The starting design was a 70-residue minibinder that laid two helices against a DUF1840 domain-containing protein from Burkholderiaceae.

Target sequence: MLYKFQCKKSADVLMLEDLTSRIFEILDRPLEARGVFLIEQLPVAIEKLEAAIAEDEKLRKEMLEEKSENKEGSPPKVKHDRLGQRAFPFIQLLKAALANQEMVIWGV

Starting binder: SLLAEFKRKMKLLMGSMPDALEDIGELERAEGAGDPKVRAKEAEIMKMVRESYARQAEGLTADYLAKAAQ

All structures and binding outcomes here were computed predictions, not measurements.

On binder helix 1, K9, L12 and L13 gathered around target F88, while L12, G15 and S16 met target Q85. Further along, D19 and D23 engaged target R86, and I24 touched target L16. On helix 2, I45, V49, S52 and Y53 met target L2, L14, D12 and P89, respectively. Each mutant was built on the current lead, initially this design, and compared with it.

The first mutant, A62->E, changed a helix 2 residue with no steady target contact. Its predicted grip neither tightened nor loosened appreciably, and it was not kept. The glutamate found no partner either, which probably explained the indifference.

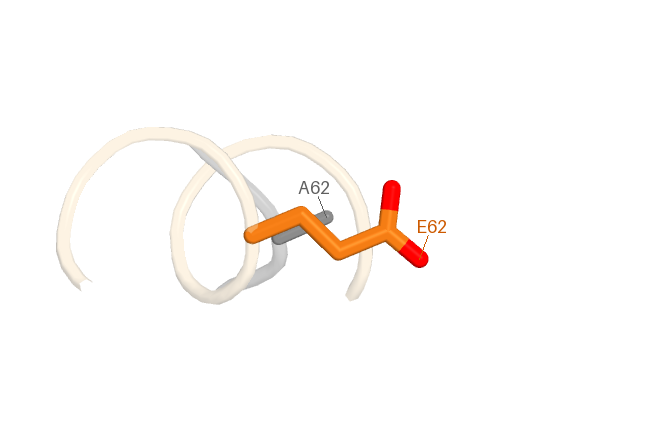
A62->E, with the old side chain gray and the new one orange; target residues, blue in close-ups, are too distant to appear. Each close-up shows one of several predicted models, with close polar atoms joined by dashes; the text counts only contacts that most of the models share.

L12->K + D23->L replaced the leucine against target Q85 and F88 and the aspartate salt-bridged to target R86. The pair greatly weakened predicted binding, and no reliable pose emerged. A charge beside the aromatic ring, the loss of the acid, or both could have been responsible.

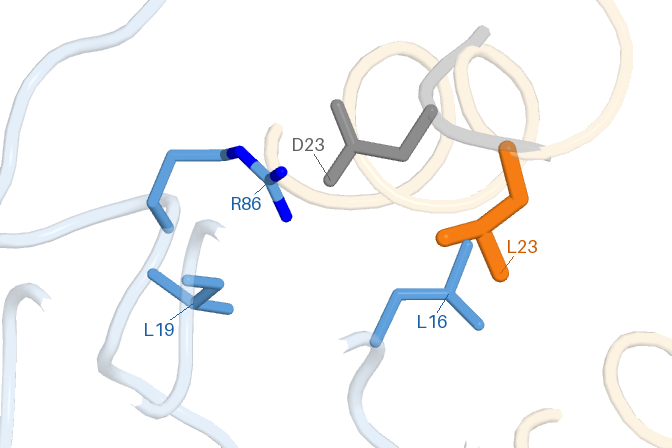
D23->L overlaid on the lead's pose, with target L16, L19 and R86.

S52->V replaced the helix 2 serine that hydrogen-bonded to the backbone of target D12. This mutant showed sharply reduced predicted binding and could not be placed with confidence. Valine lacks a hydroxyl, and its branching may also have crowded the target backbone.

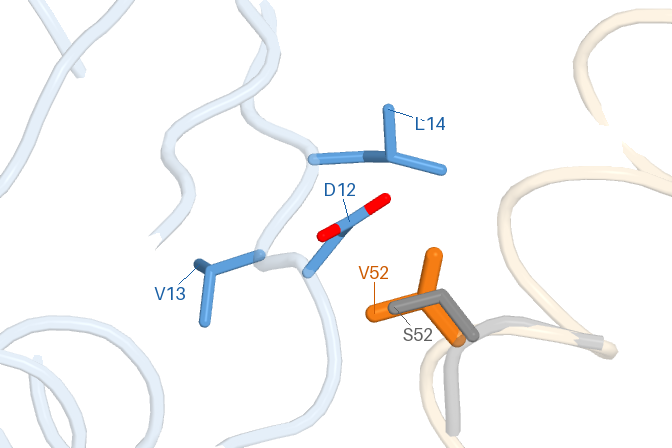
S52->V overlaid on the lead's pose, with target D12, V13 and L14.

L13->Y + D19->V altered helix 1 residues resting on target F88 and R86, respectively. Relative to the current lead, modelled binding deteriorated severely, leaving the pose uncertain. Tyrosine may have been too bulky, or the arginine may have needed its acidic neighbour; neither substitution was tested alone.

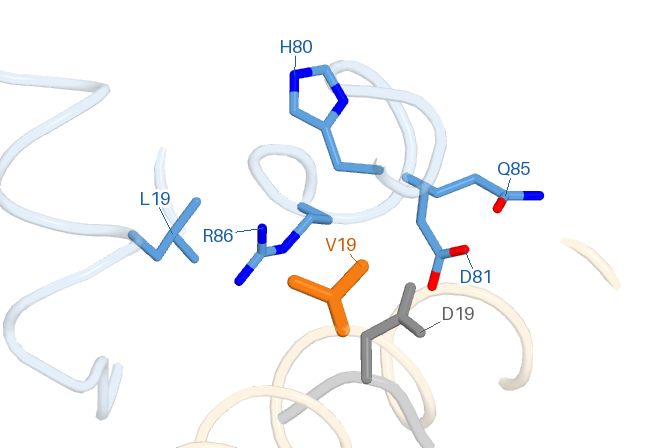
D19->V with target L19, H80, D81, Q85 and R86.

G15->T added a side chain where the helix 1 backbone hydrogen-bonded to target Q85. The predicted grip loosened greatly. Yet threonine kept that bond and leaned on Q85, binder S16 traded packing for a hydrogen bond to Q85's backbone, binder D19 bonded to Q85, and binder L27 reached target L16. These contacts did not explain the loss.

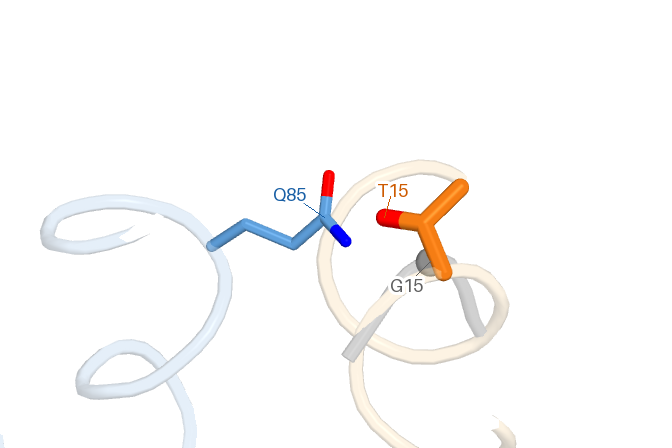
G15->T beside target Q85.

L12->D + D23->Q revisited the leucine on target Q85 and F88 and the acid paired with target R86. Together they weakened computed binding drastically, with no dependable pose. Aspartate is a poor partner for an aromatic face and glutamine cannot form a salt bridge, so either may have hurt.

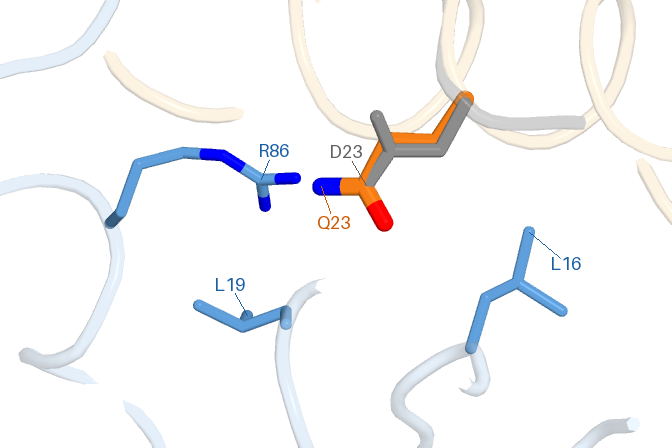
D23->Q overlaid on the lead's pose, with target L16, L19 and R86.

L12->Y + S16->T changed two residues a helical turn apart, both touching target Q85 and the leucine also F88. The mutant showed much reduced predicted binding, and its placement was unreliable. Perhaps the larger ring or threonine's branch close to the backbone fitted badly between the helices.

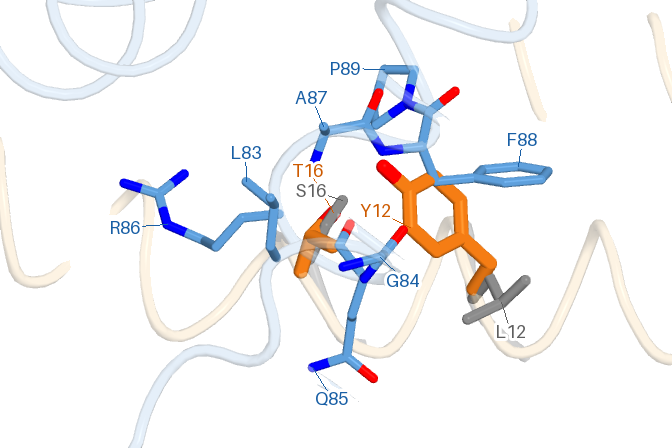
L12->Y + S16->T overlaid on the lead's pose, with target L83 through P89.

K9->T shortened the helix 1 lysine lying against target F88. Predicted binding fell far below the current lead's, with no trustworthy pose. Lysine's long hydrocarbon stem can cover a ring, and threonine probably could not reach.

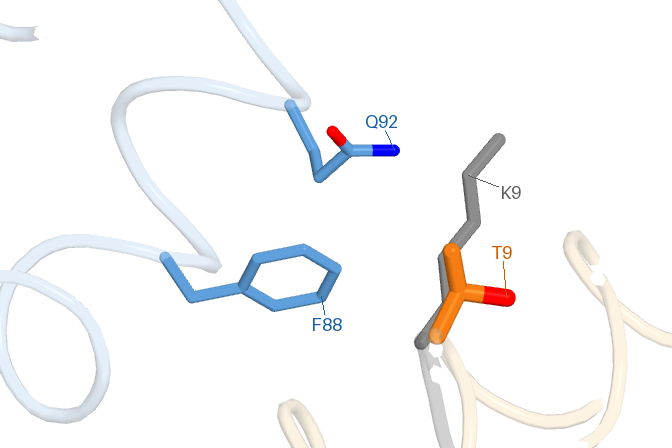
K9->T with target F88 and Q92.

G59->A added a methyl group at a helix 2 site without lasting target contact. The modelled grip loosened. Alanine made no steady contact either, so the interface offered no explanation.

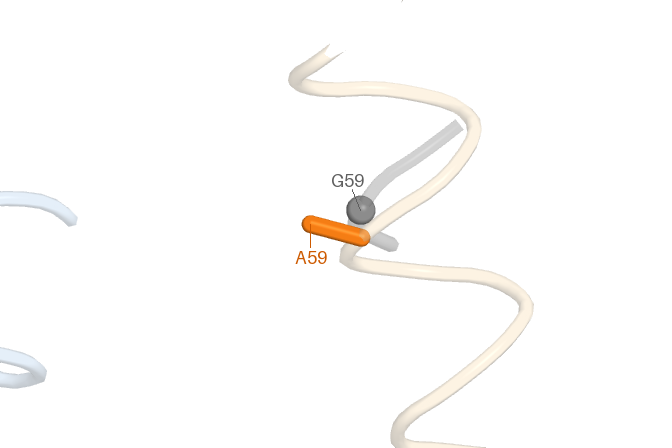
G59->A, with no target residue near enough to draw.

A20->G + Y53->F trimmed a helix 1 alanine that only grazed target L16 and R86, and removed the hydroxyl from the helix 2 tyrosine on target P89. The pair left predicted binding far weaker, with no convincing pose. Glycine may have destabilized helix 1, or the hydroxyl may have mattered.

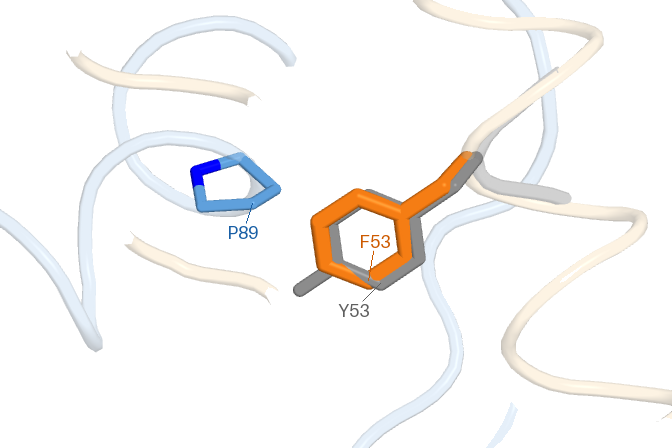
Y53->F beside target P89.

A20->M enlarged that same alanine, which lay at the edge of contact with target L16 and R86. The mutant showed improved predicted binding and became the current lead. Methionine settled against L14 and M15 on the target strand, and binder L27 gained contact with target L16. The flexible, nonpolar chain likely filled space that alanine had left empty.

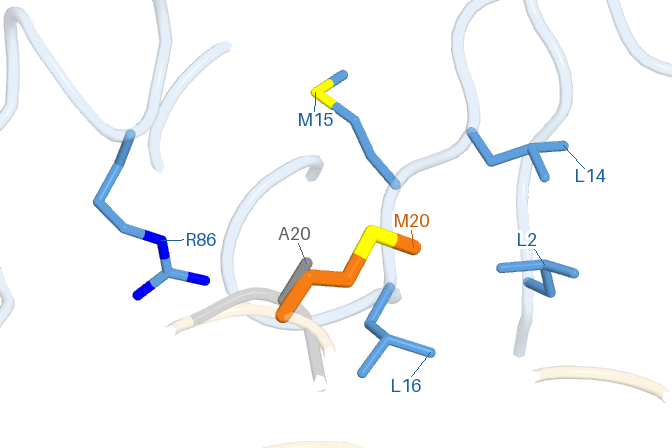
A20->M with target L2, L14, M15, L16 and R86.

M48->S shortened a helix 2 methionine that brushed target L2 and L14. Relative to the current lead, computed binding deteriorated. Serine kept only a faint touch on L14, suggesting that even light nonpolar cover was useful there.

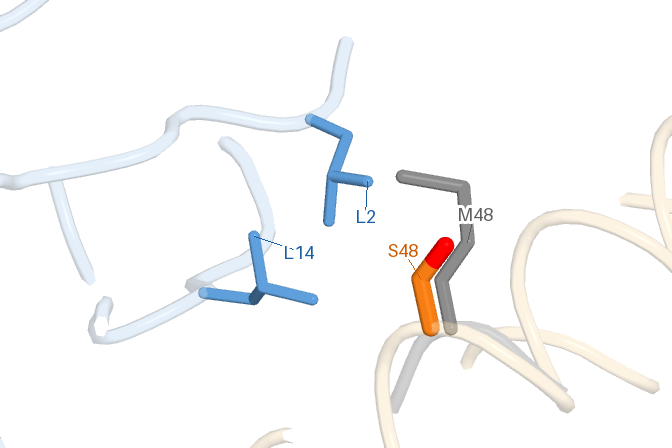
M48->S with target L2 and L14.

I24->V + E44->R trimmed the isoleucine on target L16 and reversed a helix 2 charge with no steady target partner. The predicted grip tightened, and both substitutions joined the current lead. Valine only skimmed L16 while binder M20 now packed against it, and R44 stayed off the interface. The smaller residue may have made room for methionine, but the credit could not be divided.

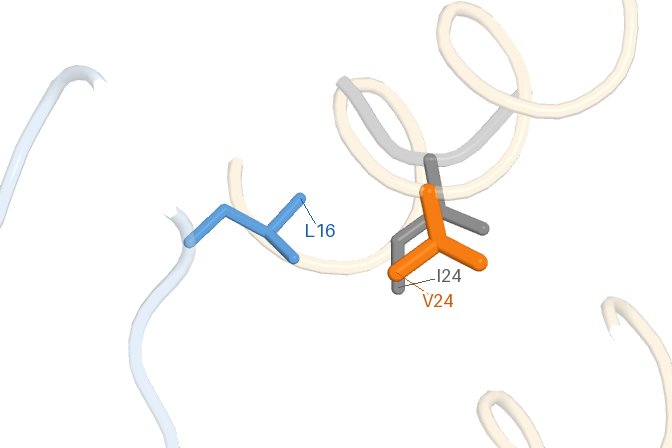
I24->V beside target L16.

D23->E lengthened the acid salt-bridged to target R86. It left predicted binding about as it was, so aspartate stayed. Glutamate kept the bridge and touched target L16, but approached the like charge of target D18. Binder V24 gained packing on L16 as M20 lost it, so gains and costs plausibly cancelled.

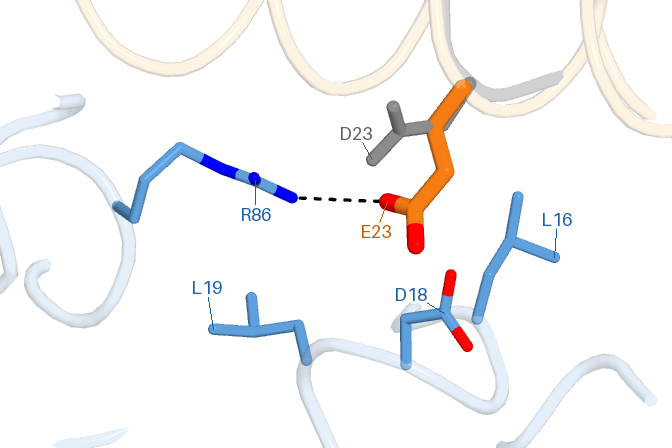
D23->E with target L16, D18, L19 and R86.

E42->Y replaced a helix 2 glutamate that had no regular contact with the target. The mutant showed improved predicted binding and became the current lead. Tyrosine also stayed clear of the target, although binder V24 now rested on target L16. Any benefit was presumably indirect, perhaps through how the helices settled.

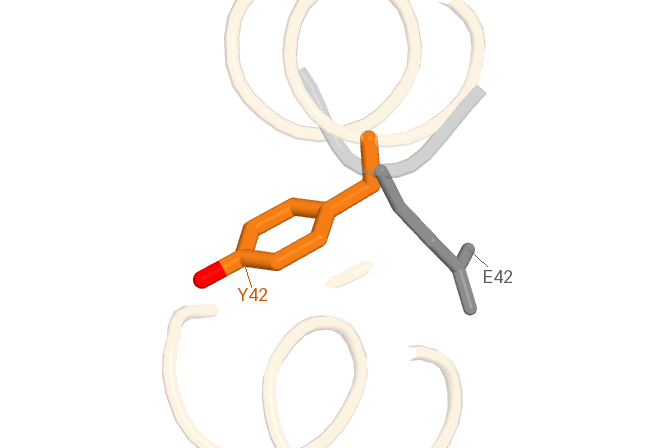
E42->Y, with no target residue near enough to draw.

L12->V + S16->L changed the leucine on target Q85 and F88 and the serine that by then touched target Q85 and P89. Against the current lead, modelled binding persisted essentially unchanged, and the pair was not kept. Both positions held their partners, and the new leucine also reached target H80. That gain may have offset the loss of binder L13's contact with F88, G15's hydrogen bond to Q85 and D23's salt bridge to R86.

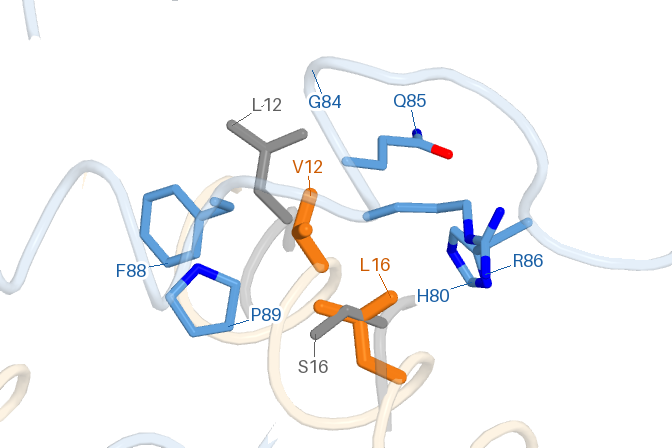
L12->V + S16->L with target H80, G84, Q85, R86, F88 and P89.

The best design overall was A20->M + I24->V + E42->Y + E44->R, with a confidently modelled interface and far better predicted binding than the start.

Final binder: SLLAEFKRKMKLLMGSMPDMLEDVGELERAEGAGDPKVRAKYARIMKMVRESYARQAEGLTADYLAKAAQ

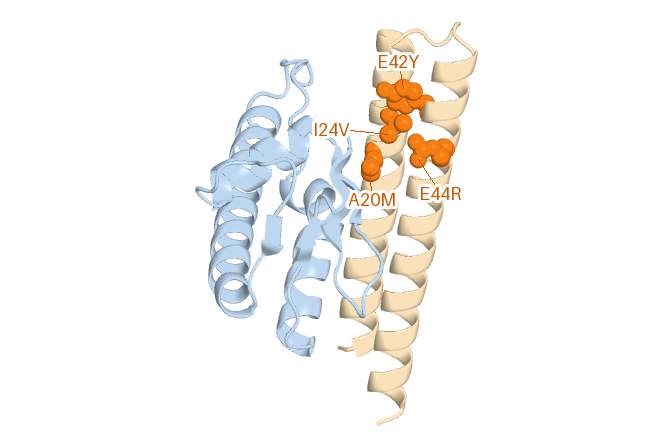
The final complex, with the target pale blue, the binder pale orange and side chains that differ from the start as orange spheres.

For this target, the predictions favored nonpolar cover over its strands: a long, flexible side chain at binder position 20 across target L14, M15 and L16, supported by binder V24 and L27 on L16 and I45 on L2. Methionine was preferred to serine at position 48. On the target's helix, they favored binder K9's long stem and aliphatic residues at 12 and 13 around target F88, binder G15 and S16 beside target Q85, and binder Y53 on target P89.

The favored polar contacts were binder S52 to the backbone of target D12 and an acid at position 23 facing target R86, although one mutant lost that bridge at no net predicted cost. Binder Y42 and R44 came with predicted gains despite making no steady contact, though R44 was only tested alongside V24.

The predictions argued against threonine at 9 or 15, valine at 52 and alanine at 59. Charged or aromatic residues at 12, neutral ones at 23, L13->Y + D19->V and A20->G + Y53->F also looked worth avoiding, though that evidence came only from paired substitutions.